Nanobody substitutions against a DUF302 domain-containing protein

Target, a DUF302 domain-containing protein: MEALDLLKRFDDLIKSIEIIEYNEEERVSKLKIRVLLFDNSILWVREVKIREKLIAYSYYWLRSNGKIIIGWDNAPHHREISTFPHHKHVGKNIEPSHETNLEDVLEFIHSFYFE

Starting nanobody, numbered sequentially along the chain: QVQLVESGGGLVQPGGSLRLSCVASGFTFSSSRGNQMGWFRQAPGKEREGLSRIFLNRYGLTSYSDSVKGRFTISRDNAKNTVYLQMNSLKPEDTAVYYCARGSILADEPDEFEYWGQGTQVTVSS

This is the structural model for those sequences.
């Protein structure tokens, strides 16, 4: 599983990983992972792939109380954003974001602590 | 020692604008990973409320409370070690003492921020 291999490369960030959902049916795969970071913040990872192509993603970095630090996703709810359907949540704000993957998110979080 | 000093407050008419500055010393923005700067305010008899945040990493992402989004803009100048709050379309309910603060990225409520300025008064009145 590509997501787990990526997470292993960032083990200095990670306290634990919990796979909530993984299934693969008819060339569709769905993945939901809860990643507990070393500072007790949480990264939720959600991916949907069709024929190995990522079509929907959601990566939410949360405080331990569940409030959003930053969330990246491509749910098609914000048509006004110049990068539609790709966007990010910074706290309660919706902002433009180019297409994002799990590696980009992990690099962002890692840079915040180690750069 | 970390110090934060706000300036730019004053008396302004409704609909007017002010720009607040917060000059930091004792640390530099470009080397303060894991931290954010925020603007807060407190009106008499009310609790201190958060208005805006800016990350001190290379991405510099910002956020705003609903009460000021679209009217206020946070920014920073790393060379001057200064955070700004541009306040437009001011209303009488914006009357408060405005504070600059520094905290970790995990800080959310005011009591979780480590360093505070002494505040600058903003009064919006005709």
């Amino acid at each position: 599983m590509e997501a787990l291999d990526l997470l292993k490369r960032f083990d200095d960030l990670i306290k634990s990983i919990e796979i909530i959902e993984y299934n693969e049916e008819e060339r569709v795969s769905k993945l939901k992972i809860r990643v507990l970071l070393f500072d007790n913040s949480i990264l939720w990872v959600r991916e949907v792939k069709i024929r190995e192509k990522l079509i929907a993603y959601s990566y939410y970095w949360l405080r331990s109380n569940g409030k959003i630090i930053i969330g990246w996703d491509n749910a098609p709810h914000h048509r006004e954003i110049s990068t539609f359907p790709h966007h990010k949540h910074v706290g309660k704000n919706i902002e433009p974001s180019h297409e994002t993957n799990l590696e980009d998110v992990l690099e962002f979080i890692h840079s915040f602590y180690f750069e | 020692q970390v110090q934060l000093v706000e300036s730019g407050g004053g008396l302004v008419q409704p609909g007017g604008s002010l720009r607040l500055s917060c000059v930091a010393s004792g640390f530099t923005f470009s080397s303060s990973r894991g931290n954010q700067m925020g603007w807060f305010r407190q009106a008499p008899g009310k609790e201190r409320e958060g208005l805006s945040r800016i990350f001190l990493n290379r991405y510099g992402l910002t956020s705003y409370s609903d009460s000021v989004k679209g009217r206020f803009t946070i920014s920073r100048d790393n060379a001057k070690n200064t955070v700004y709050l541009q306040m437009n379309s001011l209303k009488p309910e914006d009357t408060a003492v405005y504070y600059c603060a520094r905290g970790s990225i995990l800080a959310d409520e005011p009591d979780e921020f480590e360093y505070w300025g002494q505040g600058t008064q903003v009064t919006v009145s005709s």

All structures and effects on binding described here come from computational prediction, and none from laboratory measurement.

1. Is the L106A variant worth synthesizing for tighter binding? Likely yes, as predicted binding improves. In CDR3, L106 makes a backbone hydrogen bond to target R63, whereas alanine packs against target R63 and I69. Elsewhere, binder R53 and S63 gain hydrogen bonds and binder E109 loses a salt bridge, so the benefit may come from a wider resettling of the interface. This variant becomes the baseline.

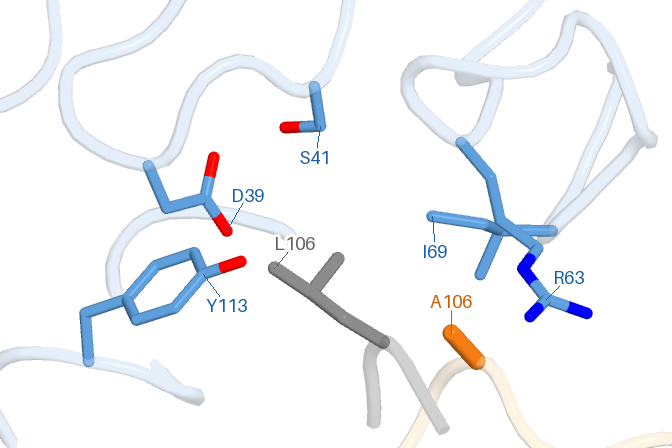
L106A beside target D39, S41, R63, I69 and Y113, with the old side chain gray, the new one orange and target residues blue. Only one of the repeated predictions is pictured each time, with dashes for its possible hydrogen bonds; only those that persist from model to model count as bonds in the text.

2. If I introduce R33K+Y59F+D108Q, what happens to binding? It is predicted to stay put. In CDR1, K33 still touches target E115 but loses arginine's hydrogen bond. In CDR2, F59 keeps tyrosine's packing against target E107, F108 and S111. In CDR3, Q108 trades a salt bridge with target K67 for a hydrogen bond to the backbone of target I68. The baseline is unchanged.

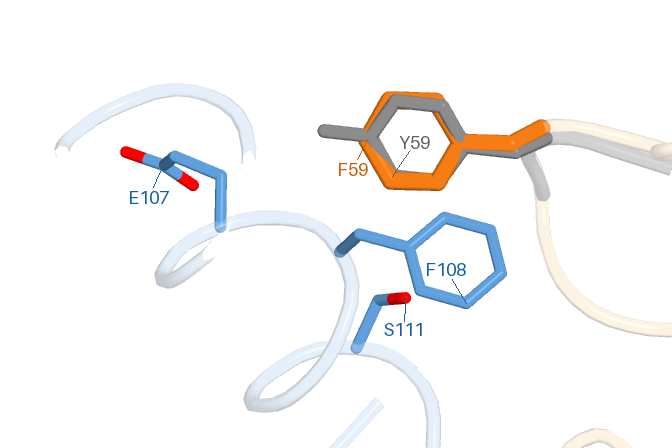
Y59F with target E107, F108 and S111.

3. Is F55L+D108E+E112L positive, negative or null for affinity? Strongly negative, the prediction says. Binder F55, in CDR2, normally rests on target I70, V90, F108 and F112. In CDR3, D108 and E112 form salt bridges with target K67, and E112 also pairs with target R63. The variant cannot be placed reliably on the target. Lost aromatic packing or charge pairing could be responsible, but neither is isolated.

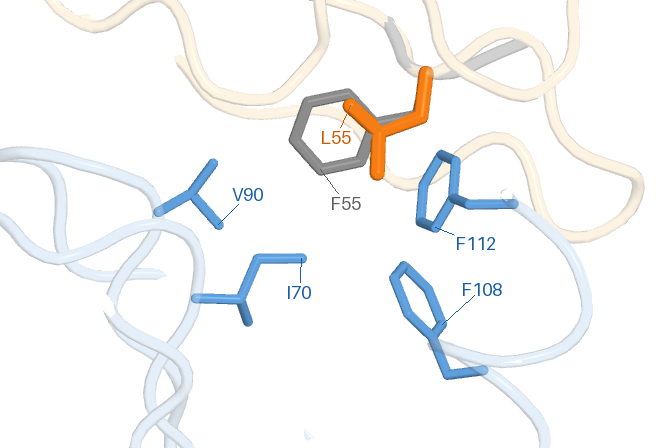
F55L, laid onto the earlier design's pose, with target I70, V90, F108 and F112.

4. Is R58Q worth making if the goal is tighter binding? No, it is predicted to bind far worse. R58 in CDR2 forms a salt bridge with target E115, and with neutral glutamine no dependable binding arrangement emerges. As this is the only substitution, the charge pair looks like an important anchor.

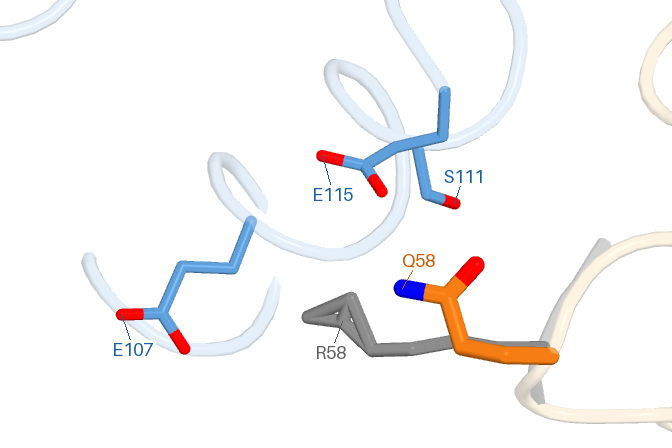
R58Q with target E107, S111 and E115.

5. What happens to binding with R33K+L61T+D108Q? Predicted binding increases. L61 in CDR2 lies against target K88, V90 and F108, which the smaller threonine only grazes. K33 and Q108 behave as in variant 2, and binder A106 gains a backbone hydrogen bond to target R63, while binder R53 and S63 lose hydrogen bonds. The comparison with variant 2 points toward L61T, although Y59F could have masked a gain there. All three substitutions join L106A in the baseline.

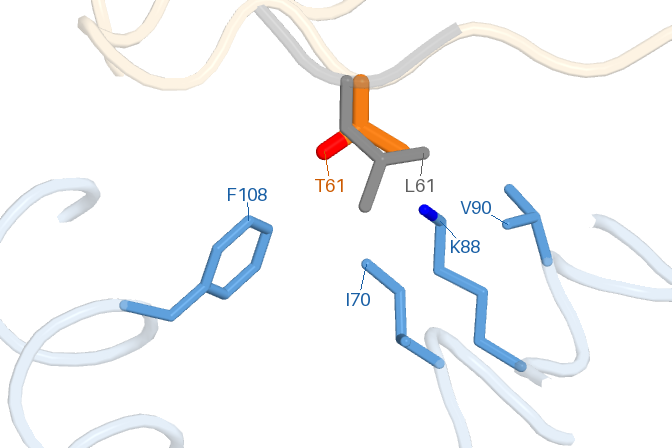
L61T with target I70, K88, V90 and F108.

6. How does G34P+R58G+I105V rate for affinity? Most likely negative, with a large predicted loss. In the baseline, G34 in CDR1 brushes target F112, R58 pairs with target E115, and I105 in CDR3 sits against target W61 and F112. The new complex is too uncertain to interpret. Losing R58 may suffice, given variant 4, though the rigid proline and shorter valine could contribute.

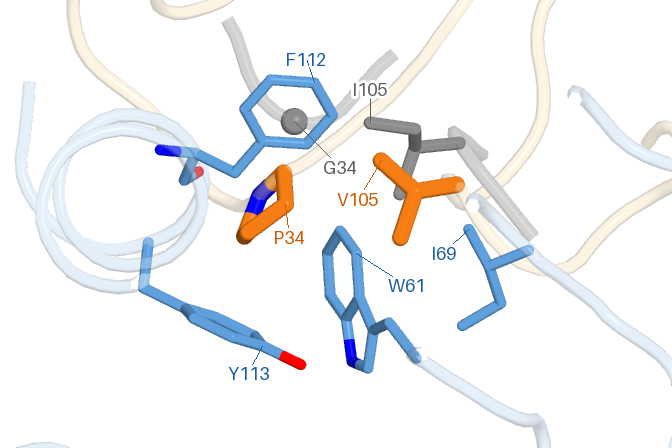
I105V and G34P with target W61, I69, F112 and Y113.

7. Would R53W+Y59L+T61D be worth synthesizing? No, its computed binding is much poorer. Of these CDR2 residues, R53 has no stable partner in the baseline, Y59 packs against target F108 and S111, and T61 skims target I70, K88, V90 and F108. No trustworthy pose is found for the variant. Added bulk, a lost ring or a charge beside hydrophobic residues might each be to blame.

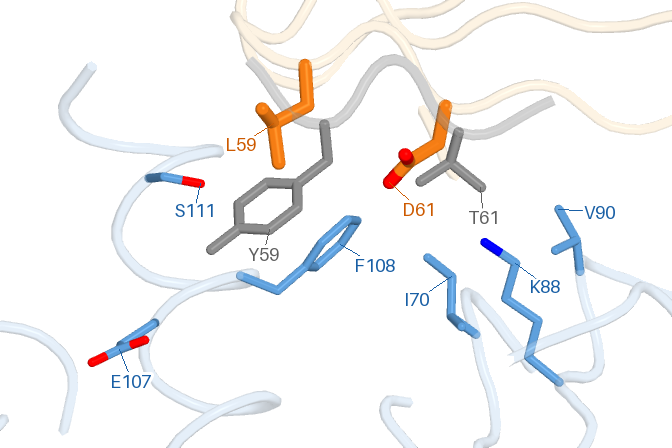
T61D and Y59L with target I70, K88, V90, E107, F108 and S111.

8. Suppose I introduce T62P: how does binding respond? It is predicted to fall sharply. T62 in CDR2 has only glancing contact with target V90 and E95, and proline keeps just the latter. Binder K69, in the framework, loses its salt bridge with target E95. Proline restricts the backbone and lacks an amide hydrogen, so it may disturb how the neighboring framework meets the target.

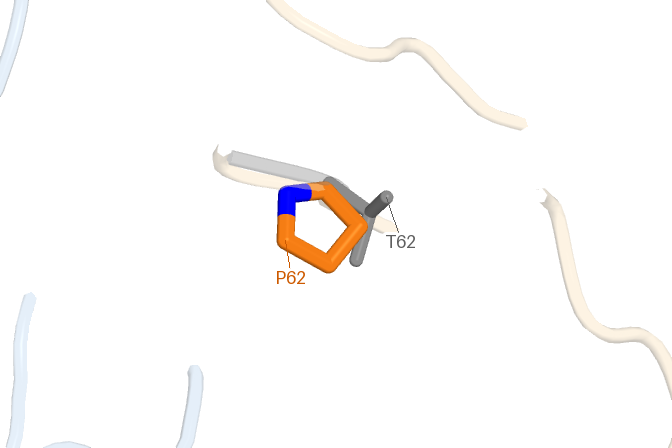
T62P, with no target residue near enough to be drawn.

9. Is N57T positive, negative or null for affinity? Negative, by a wide predicted margin. N57 in CDR2 hydrogen-bonds to target S111. Threonine finds no lasting contact, and binder Y59 also loses its packing on that serine. The branched side chain probably cannot place its polar group where asparagine does.

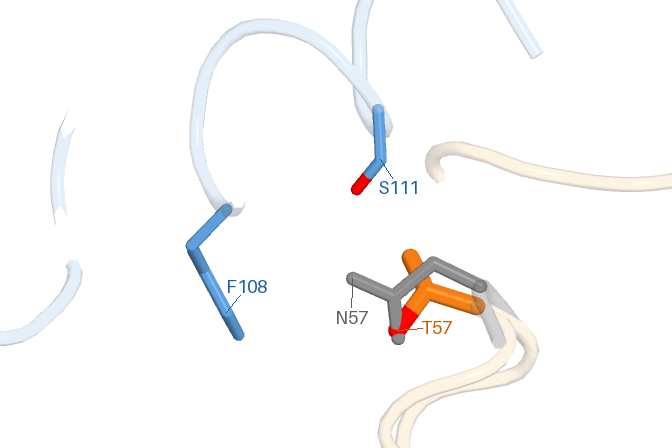
N57T with target F108 and S111.

10. Is A106Y worth making for tighter binding? Likely yes, since modelled binding improves. Tyrosine keeps alanine's backbone hydrogen bond and packing with target R63, adds packing against target I69, and hydrogen-bonds to target D39 and Y113. Either the ring or its hydroxyl could supply the gain. Y106 enters the baseline.

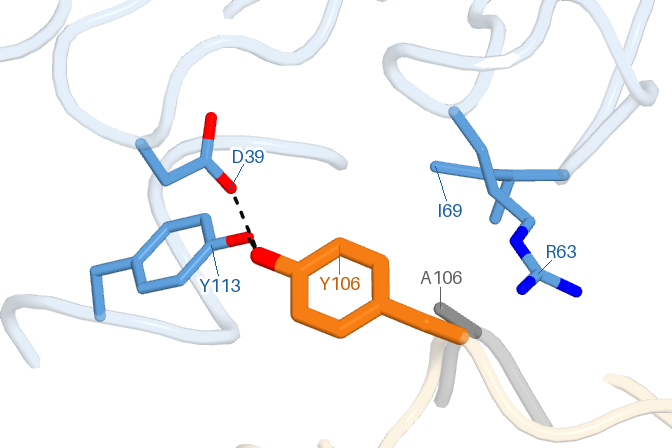
A106Y with target D39, R63, I69 and Y113.

11. What does introducing Y106F do to binding? It is expected to stay about the same. Removing the hydroxyl costs the hydrogen bonds to target D39 and Y113, while the contacts with target R63 and I69 persist. This suggests that the ring provides most of tyrosine's benefit. The baseline keeps Y106.

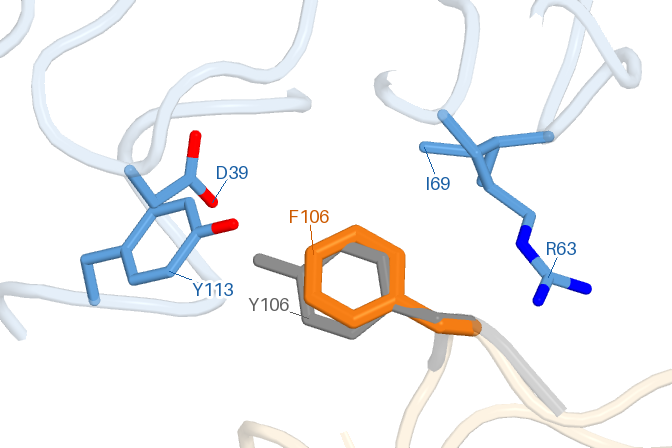
Y106F with target D39, R63, I69 and Y113.

12. How should N57D be rated for affinity? Strongly negative, by prediction. Like asparagine, aspartate hydrogen-bonds to target S111 and touches target F112, though packing on S111 is lost and binder F55 leaves target V90. These small shifts hardly explain so large a drop. The added negative charge may be poorly tolerated at this partly hydrophobic surface.

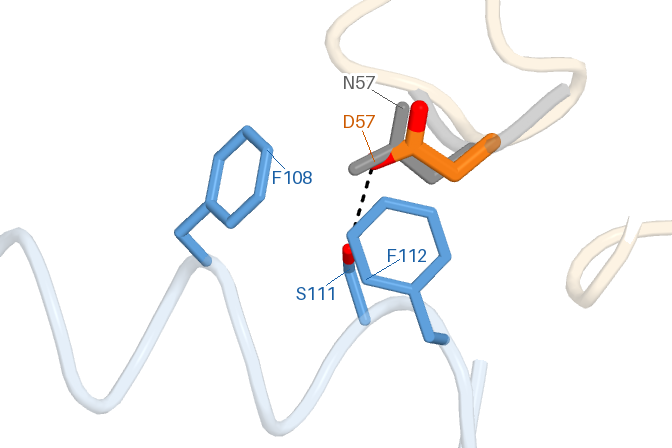
N57D with target F108, S111 and F112.

13. Does I105L merit synthesis for tighter binding? No, it is predicted to bind worse. Leucine retains isoleucine's packing against target W61 and F112 and also reaches target I69 and Y113. The contacts therefore do not account for the loss, although isoleucine's branching may fit the site better.

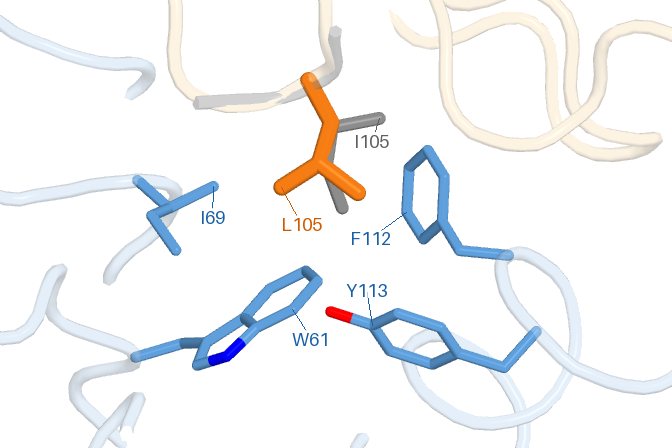
I105L with target W61, I69, F112 and Y113.

14. If I make Y106L, what happens to binding? Predicted binding decreases greatly. Leucine keeps the backbone hydrogen bond to target R63 and contact with target I69, but loses packing on R63 and the bonds to target D39 and Y113. Binder N57 also lets go of target S111. Since phenylalanine manages without the hydroxyl, the likelier cause is the missing flat ring, a shape suited to lying against arginine. Leucine also trails alanine in variant 1, suggesting that its branched bulk fits poorly.

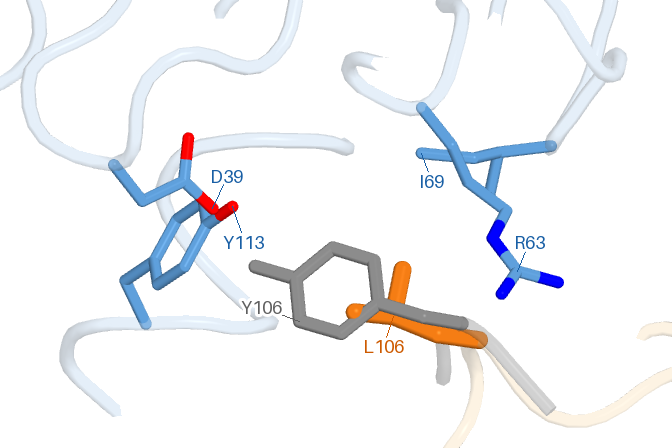
Y106L with target D39, R63, I69 and Y113.

15. Is R53L positive, negative or null for affinity? Most likely negative, as computed binding drops steeply. Binder R53 only lightly touches target V90 and G91, and leucine makes no consistent contact. Nearby, binder F55 loses target I70 and gains target F108. Arginine may help position that ring, but its direct contacts explain little.

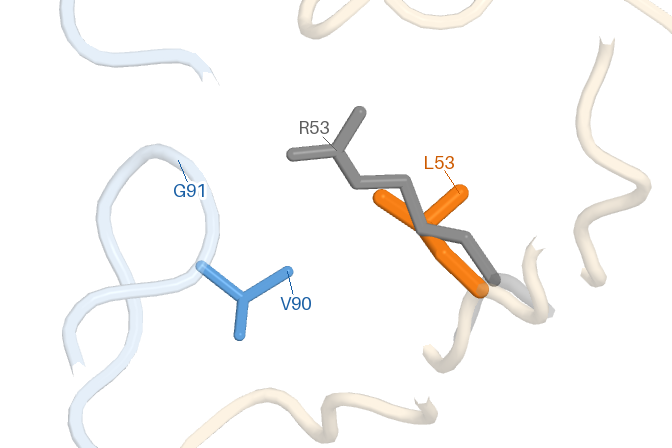
R53L with target V90 and G91.

The best design is variant 10, which carries R33K+L61T+L106Y+D108Q and is predicted to bind far better than the starting nanobody: QVQLVESGGGLVQPGGSLRLSCVASGFTFSSSKGNQMGWFRQAPGKEREGLSRIFLNRYGTTSYSDSVKGRFTISRDNAKNTVYLQMNSLKPEDTAVYYCARGSIYAQEPDEFEYWGQGTQVTVSS

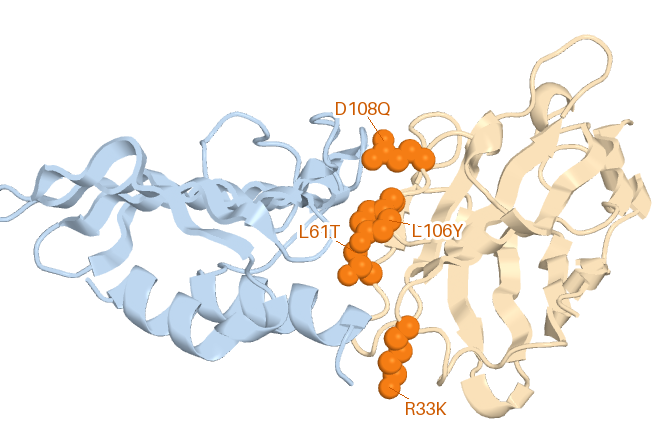
The whole final complex, with the target pale blue, the binder pale orange and side chains that differ from the start as orange spheres.

The predictions favor a binder that covers this target's hydrophobic residues and adds specific polar contacts around them. In CDR2, that means aromatic F55 on target I70, V90 and F112, a neutral amide at 57 for target S111, and positively charged R58 for target E115. An aromatic residue at 59 and threonine at 61 sit well against target F108. In CDR3, the preference is for isoleucine at 105 against target W61 and F112, and tyrosine or phenylalanine at 106 against target R63 and I69. Binder K69, E109 and E112 add salt bridges with target E95, K92 and R63, respectively, although none is tested alone.

The same predictions argue against removing the charge at binder position 58, placing threonine or aspartate at 57, introducing proline at 62, or using leucine at 53, 105 or 106. They also favor keeping binder R53 and T62, even though both make little direct contact with the target.